User: An arginine juts from a helix of bS20, a protein of the bacterial small ribosomal subunit, with lysines and other arginines around it. I have a nanobody design for that surface.

The target sequence is: MANIKSAKKRINQTNRRSEINKSRRSQIRSGIKNLHSLILNKKKEESRKKFLSIESALSKAVSKGIFKKNTASRVISRLSGKLKKISQ

The starting nanobody is: DVQLVESGGGLVQPGGSLRLSCAYSGSFSSVDEVDWYRQAPGKERELVAGISGPEIFGADSTNYADSVKGRFTISRDSAKNTVYLQMNSLKPEDTAVYYCNAWLLAGGRAGDYWGQGTQVTVSS

A model of the two together, with the target as the first chain:
Amino acid sequence: MANIKSAKKRINQTNRRSEINKSRRSQIRSGIKNLHSLILNKKKEESRKKFLSIESALSKAVSKGIFKKNTASRVISRLSGKLKKISQ
Amino acid sequence: DVQLVESGGGLVQPGGSLRLSCAYSGSFSSVDEVDWYRQAPGKERELVAGISGPEIFGADSTNYADSVKGRFTISRDSAKNTVYLQMNSLKPEDTAVYYCNAWLLAGGRAGDYWGQGTQVTVSS
């Protein structure tokens, strides 16, 4: 049924998509690690800016199926809570 | 309900070590993340160290305040529902009440849960 050239193209597109998603997961993980460091060092304004960026990136990642919705919601809720605990 | 209990505090000389424990128990769906805070007299409570579970990172991931990095180690024994804070090379400025904090879902409510605190005093 499928010719060899069409099957090869589909395999290459799948591999490319997998590489992009791996990169997106890595960027999100690095961003969350960076946010933890900012919070731990009481960088309140920088932490707030970073949190908004991470929230947006996680929302996009959920829509692309990279992370589960409930996982992202728990992470966002916890990070928001930590951000609020930075001394006023 | 949910209960967090800290232990292991005490009086120690500068350069000494203590190991704090945070044991958690009760009706909850999961405890993925546990943090240690401390509050010195007349100061605001500050985050010291945290351990996050594998949902995002694939394994436990730890974070430390710059002031304790290299001296404190947070770890988890999930089989015992306990998180530890190993504190080495203690300094007088580490004197504080240490609290563990968990963010978890219990009884359909997500929220912060805190222990009662354990006193650490570093003095010669």
């Amino acid at each position: 049924m499928a010719n060899i050239k069409s099957a090869k193209k589909r395999i290459n597109q799948t591999n490319r998509r997998s590489e992009i998603n791996k990169s997106r997961r890595s960027q999100i993980r690095s961003g969350i690690k960076n946010l933890h460091s900012l919070i731990l060092n009481k960088k309140k304004e920088e932490s707030r800016k970073k949190f908004l960026s991470i929230e947006s990136a996680l929302s996009k990642a959920v829509s692309k199926g990279i992370f589960k919705k409930n996982t992202a919601s728990r992470v966002i809720s916890r990070l928001s809570g930590k951000l609020k605990k930075i001394s006023q | 309900d949910v209960q967090l209990v800290e232990s292991g505090g005490g009086l120690v000389q500068p350069g000494g070590s203590l190991r704090l424990s945070c044991a958690y128990s009760g009706s909850f769906s999961s405890v993925d993340e546990v943090d240690w805070y401390r509050q010195a007299p007349g100061k605001e409570r500050e985050l010291v160290a945290g351990i996050s579970g594998p949902e995002i990172f694939g394994a436990d991931s730890t974070n430390y305040a710059d002031s304790v990095k290299g001296r404190f180690t947070i770890s988890r024994d999930s089989a015992k529902n306990t998180v530890y804070l190993q504190m080495n090379s203690l300094k007088p400025e580490d004197t504080a009440v240490y609290y563990c904090n968990a963010w978890l879902l219990a009884g359909g409510r997500a929220g912060d849960y805190w222990g009662q605190g354990t006193q650490v005093t570093v003095s010669s």

How does it sit?

Expert: That arginine is the target's Arg78, which pairs with the nanobody's Glu33, counting sequentially along each chain rather than by an antibody scheme. CDR1 and CDR3 face this basic helix, CDR2 reaches the target's Ile32, Phe67 and Val75, and the framework lies against its His36 and Leu40. All structures and binding changes here come from a prediction model's assessment of each mutant, not from measurement.

User: What happens with glutamate in place of Leu105?

Expert: The mutant outperforms the starting design in silico and becomes the current lead. In CDR3, Leu105 has no lasting contact, while glutamate just grazes the target's Arg74. So light a touch explains little, though a negative charge plausibly suits the basic surroundings.

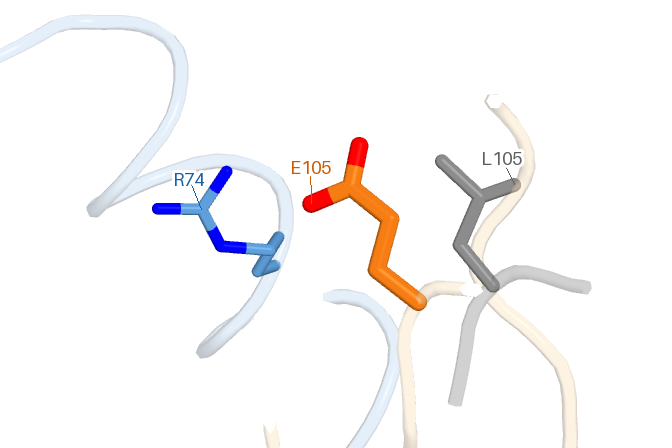
Glutamate in place of Leu105 near the target's Arg74, with the old side chain gray, the new one orange and target residues blue. Only one of the repeated predictions is pictured each time, with dashes for its possible hydrogen bonds; the description keeps to bonds found in a majority of the models.

User: And glycine in place of Ile56?

Expert: It scores below the current lead. This CDR2 isoleucine rests against the target's Phe67, Thr71 and Val75, and its backbone hydrogen-bonds to Arg29. Glycine only brushes the target's Arg25 and Phe67. Nearby salt bridges rearrange, but apparently cannot make up for the lost hydrophobic packing.

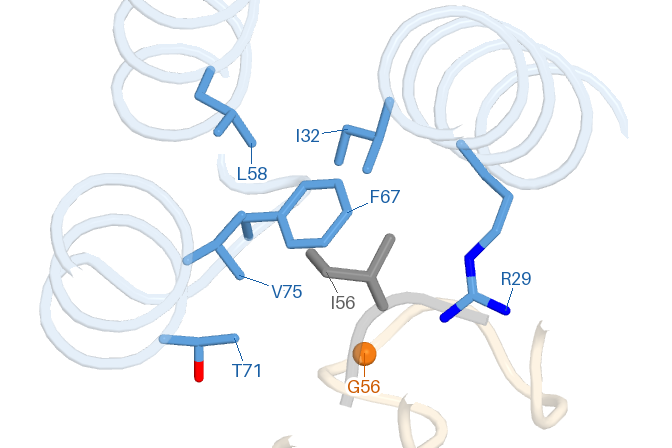
Glycine in place of Ile56, with target residues including Arg29, Phe67, Thr71 and Val75.

User: What about tyrosine in place of Gly111?

Expert: It scores about level with the current lead and is not kept. Neither residue at this CDR3 position holds on to the target. The nanobody's Glu33 gains a salt bridge to Arg78 and its Glu105 settles against Arg74, with no evident benefit.

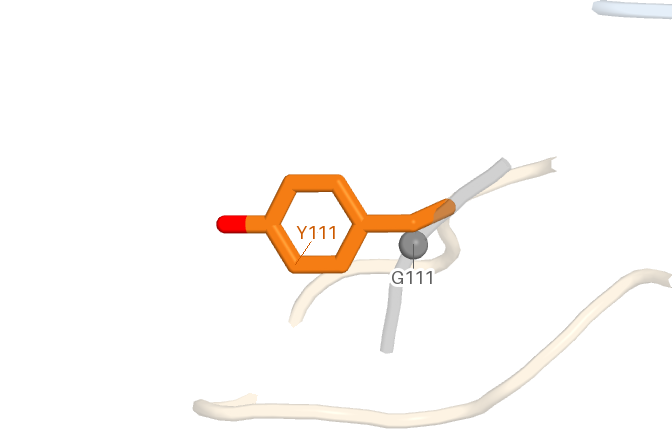
Tyrosine in place of Gly111, with no target residue near enough to draw.

User: Take arginine in place of Asp32 together with leucine in place of Ile56.

Expert: The pair is predicted to bind far worse, and the model cannot place the nanobody reliably. Asp32, in CDR1, has no persistent contact in the current lead, but arginine would bring positive charge toward a positive surface. Leucine branches differently from isoleucine and may fit the target's Phe67 and Val75 less well. Either or both could be responsible.

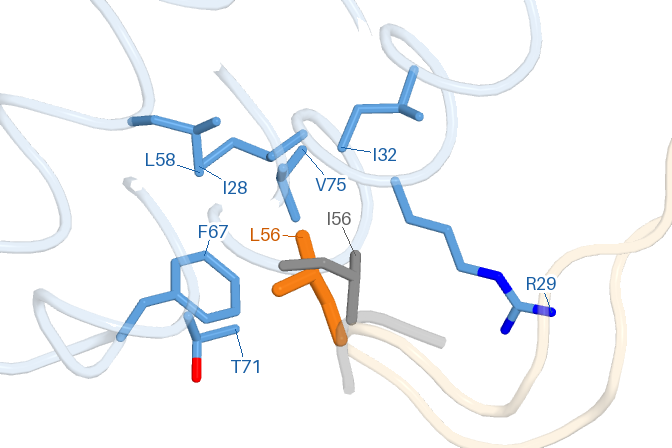
Leucine in place of Ile56, with target residues including Ile32, Phe67, Thr71 and Val75.

User: How does tryptophan in place of Glu33 fare?

Expert: It underperforms badly in silico. In the current lead, this CDR1 glutamate lies along the target's Arg78 and forms a salt bridge with Lys82. The mutant has no dependable binding position, so lost charge and added bulk are only candidate explanations.

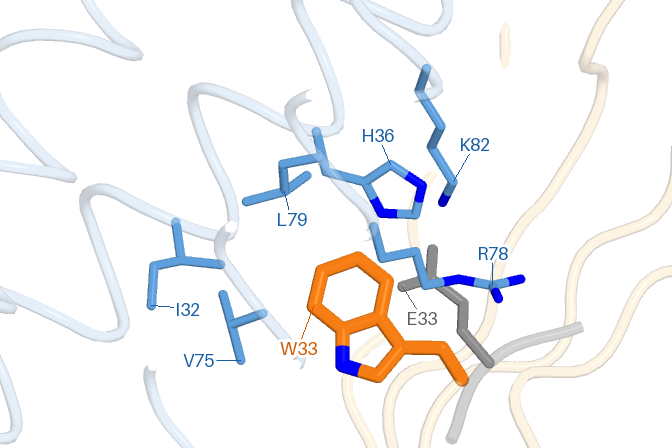
Tryptophan in place of Glu33, with target residues including His36, Arg78 and Lys82.

User: Suppose we have leucine in place of Phe57 and arginine in place of Glu105.

Expert: Together they are expected to reduce affinity. Phe57, in CDR2, covers the target's Arg29 and Ile32; leucine keeps the Ile32 contact but meets Arg29 through a backbone hydrogen bond. Arg105 skims the target's Arg74, now with a like charge. The framework's Tyr37 also leaves Lys85, and its Asn63 loses a hydrogen bond to His36. The two mutations' effects cannot be separated.

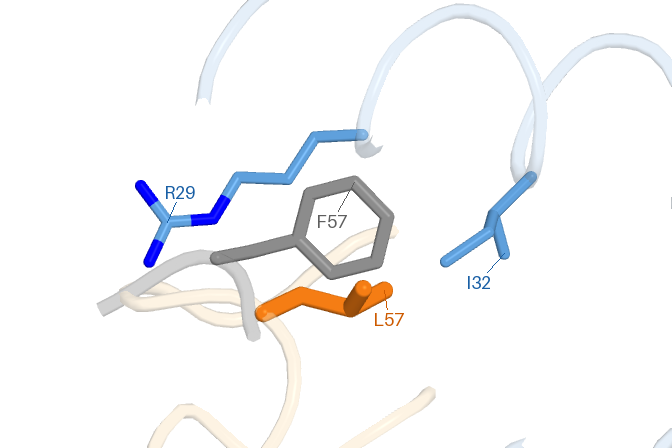
Leucine in place of Phe57, beside the target's Arg29 and Ile32.

User: What does asparagine in place of Asp35 do?

Expert: It is predicted to bind better, and becomes the current lead, retaining Glu105. This CDR1 position trades salt bridges with the target's Arg78 and Lys82 for a hydrogen bond to Lys82. The nanobody's Asp66 gains a hydrogen bond to Asn41, while its Asn101 loses one to Lys85. These contacts do not readily explain the gain, though a neutral amide might ease charge crowding near Glu33.

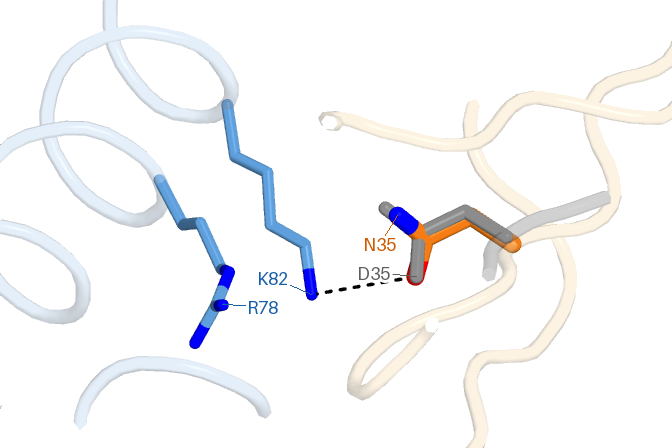
Asparagine in place of Asp35, beside the target's Arg78 and Lys82.

User: And phenylalanine in place of Glu33?

Expert: This scores far below the current lead, with no trustworthy arrangement of the complex. A phenyl ring could in principle lie against the target's Arg78, but it cannot replace glutamate's salt bridge to Lys82.

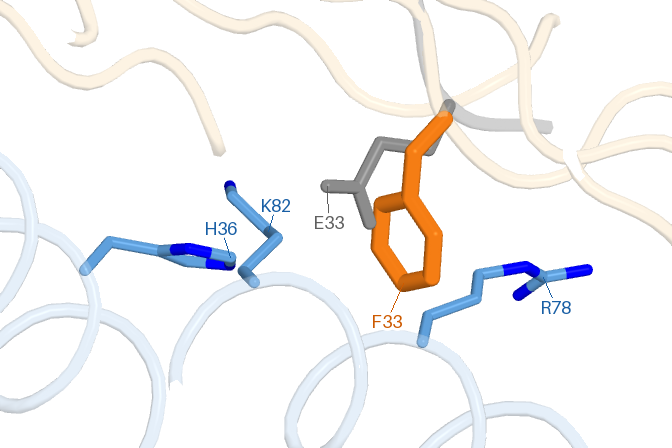
Phenylalanine in place of Glu33, overlaid on the earlier design's pose with the target's His36, Arg78 and Lys82.

User: What about aspartate in place of Glu55?

Expert: A large drop in affinity is predicted, and the docking becomes uncertain. Glu55, in CDR2, forms salt bridges with the target's Arg74 and Arg78. Aspartate keeps the charge but is one carbon shorter, which suggests that reach matters here.

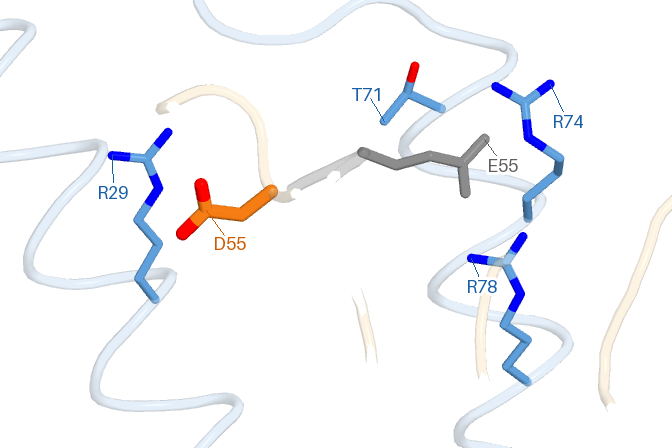
Aspartate in place of Glu55, overlaid on the earlier design's pose with the target's Arg29, Thr71, Arg74 and Arg78.

User: How about glutamine in place of Asn35?

Expert: It underperforms the current lead by a wide margin in silico, without a convincing binding mode. Asparagine hydrogen-bonds to the target's Lys82, and glutamine's extra carbon may put the same amide out of position.

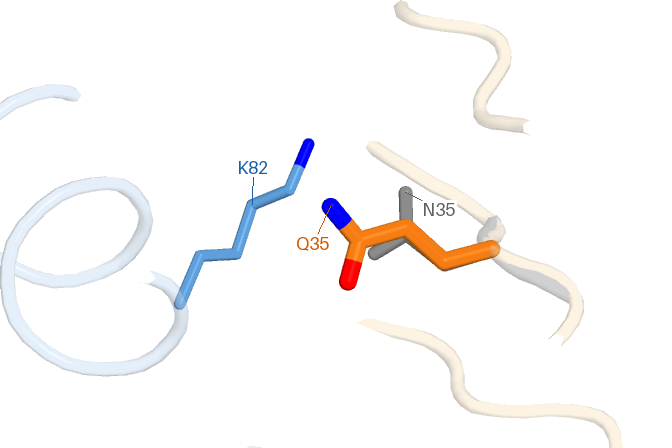
Glutamine in place of Asn35, overlaid on the earlier design's pose with the target's Lys82.

User: What is the result with valine in place of Glu33?

Expert: Predicted binding is much worse, and the nanobody's placement is again doubtful. Valine is small, so bulk alone cannot account for the losses at this position. The likelier common cause is removing the carboxylate from beside the target's Arg78 and Lys82.

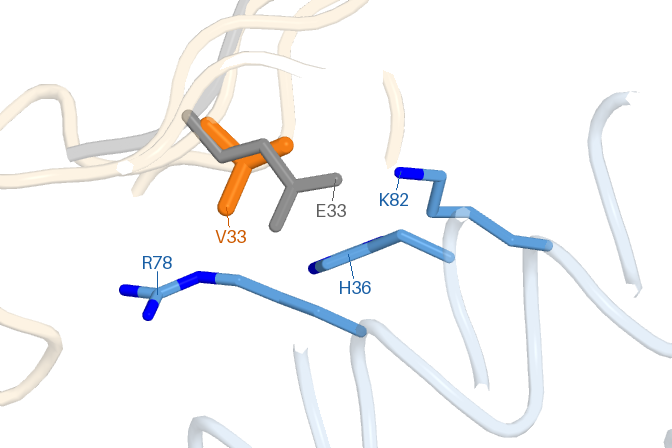
Valine in place of Glu33, overlaid on the earlier design's pose with the target's His36, Arg78 and Lys82.

User: And asparagine in place of Ile56?

Expert: That mutation is expected to reduce affinity sharply, and no reliable complex emerges. Asparagine is near isoleucine in size, but the target's Phe67 and Val75 side chains offer an amide no hydrogen-bond partners, which probably makes burying it costly.

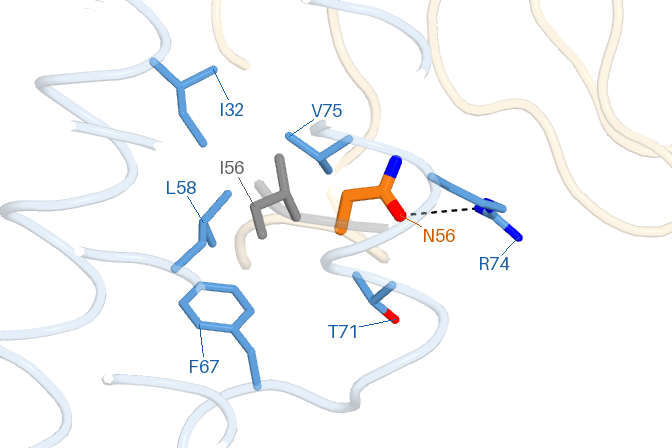
Asparagine in place of Ile56, with target residues including Ile32, Phe67 and Val75.

User: How does tyrosine in place of Glu33 compare?

Expert: It scores far below the current lead and leaves the binding position unresolved. Tyrosine can hydrogen-bond, but its neutral hydroxyl seems no substitute for a salt bridge to the target's Lys82.

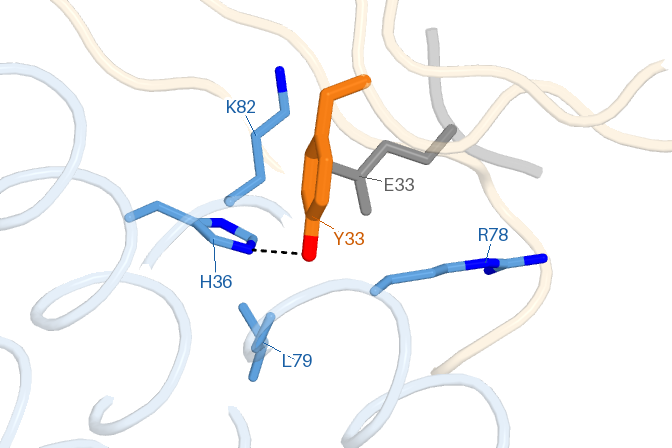
Tyrosine in place of Glu33, with the target's His36, Arg78, Leu79 and Lys82.

User: What about threonine in place of Phe57?

Expert: The mutant is predicted to bind worse. Where the ring spreads over the target's Arg29 and Ile32, threonine hardly reaches Arg29 and loses Ile32. The position appears to need a broad nonpolar surface.

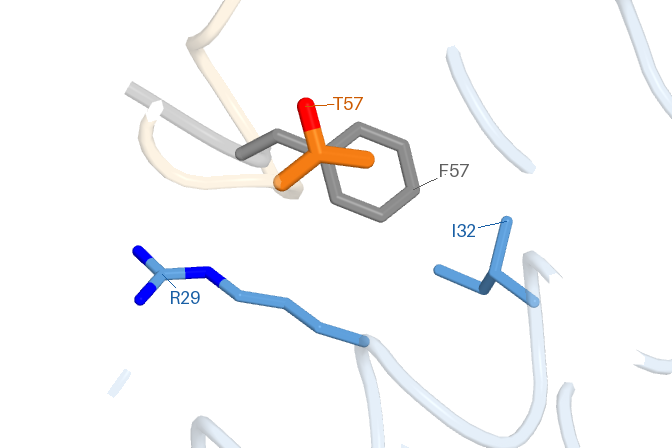
Threonine in place of Phe57, beside the target's Arg29 and Ile32.

User: And tryptophan in place of Asn35?

Expert: It underperforms the current lead in silico. The ring presses against the target's His36, Leu40 and Lys82, but the hydrogen bond to Lys82 goes, and the nanobody's Ala65 comes away from Leu40. Since this costs less than the smaller glutamine does, size alone is not the rule; the new packing may partly compensate.

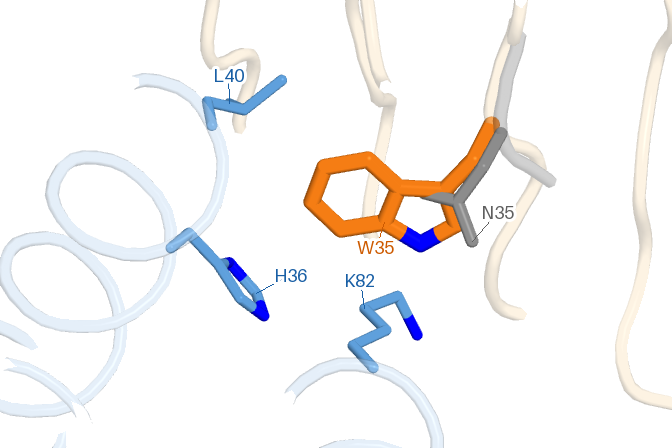
Tryptophan in place of Asn35, beside the target's His36, Leu40 and Lys82.

User: What happens with tryptophan in place of Ile56?

Expert: It scores far below the current lead, and the model settles on no clear docking. Tryptophan is hydrophobic, but probably too large for the space isoleucine fills against the target's Phe67 and Val75.

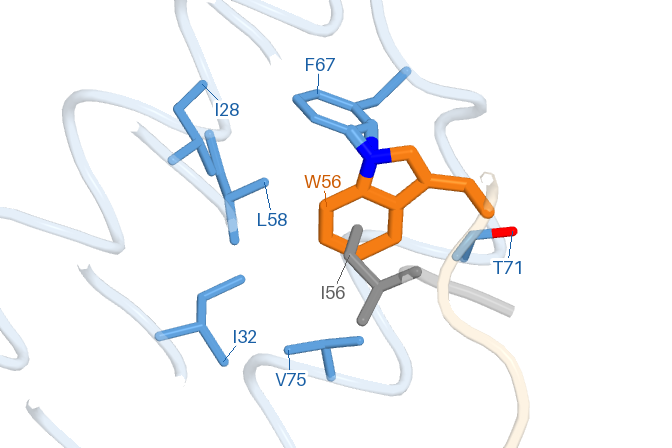
Tryptophan in place of Ile56, with target residues including Ile32, Phe67, Thr71 and Val75.

User: How about asparagine in place of Asp32?

Expert: This is expected to reduce affinity greatly. In the current lead, Asp32 now lies against the target's Arg78 and forms a salt bridge with it. Asparagine only brushes Arg74, and the nanobody's Ala65 loses touch with Leu40. With the shape nearly unchanged, the missing charge is the likely cause, although the same swap helps at position 35.

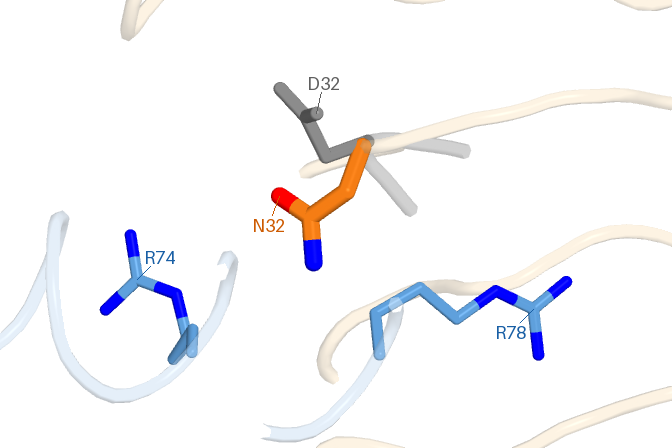
Asparagine in place of Asp32, beside the target's Arg74 and Arg78.

User: And tyrosine in place of both Ala110 and Gly111?

Expert: The double mutation is expected to enhance affinity, and it becomes the current lead. Ala110, in CDR3, has no lasting contact, whereas Tyr110 lies across the target's Arg74, Ser77 and Arg78 and hydrogen-bonds to Arg78. Tyr111 stays unengaged. The nanobody's Ser61 gains a hydrogen bond to the target's Lys33, while Ala65 leaves Leu40 and Asp66 loses its hydrogen bonds to Asn41. Tyr111 alone makes little difference on an earlier lead, which points to Tyr110, but that mutation is never tested singly.

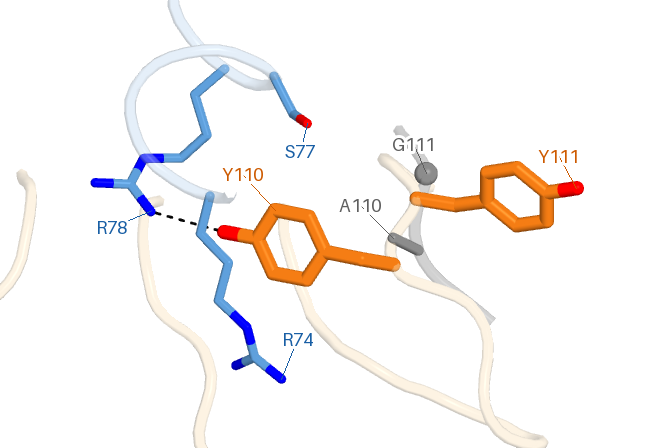
Tyrosine in place of Ala110 and Gly111, with the target's Arg74, Ser77 and Arg78.

User: Which design comes out best overall?

Expert: That double mutant, which carries Asn35, Glu105, Tyr110 and Tyr111. It scores far above the starting design, with a confidently predicted interface in which Glu105 now forms a salt bridge with the target's Arg74.

Its sequence is: DVQLVESGGGLVQPGGSLRLSCAYSGSFSSVDEVNWYRQAPGKERELVAGISGPEIFGADSTNYADSVKGRFTISRDSAKNTVYLQMNSLKPEDTAVYYCNAWLEAGGRYYDYWGQGTQVTVSS

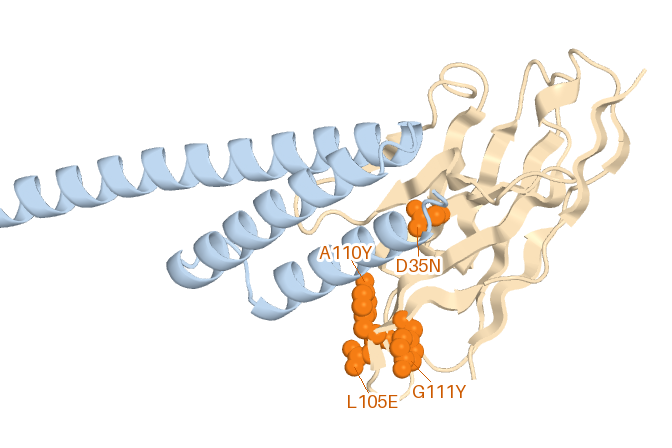
The whole final complex, with the target pale blue, the nanobody pale orange and side chains that differ from the start as orange spheres.

User: So what does this target want from a binder?

Expert: The predictions favor well-placed acids around the target's Arg74, Arg78 and Lys82: the nanobody's Asp32, Glu33, Glu105 and Glu55, the last at full glutamate length. Position 35 does best with neutral asparagine, so more negative charge is not always preferred.

They also favor Ile56 against the target's Phe67 and Val75, Phe57 over its Arg29 and Ile32, and probably Tyr110 alongside Trp103 on Ser77 and Arg78. The framework's Tyr37, Glu46, Leu47 and Asn63 add contacts, but are not themselves tested.

The changes to avoid are removing the charge at 32 or 33, shortening Glu55, lengthening Asn35, shrinking Phe57, and making position 56 tiny, polar or bulky. New arginines facing this basic surface also look unfavorable, though they appear only in paired mutations.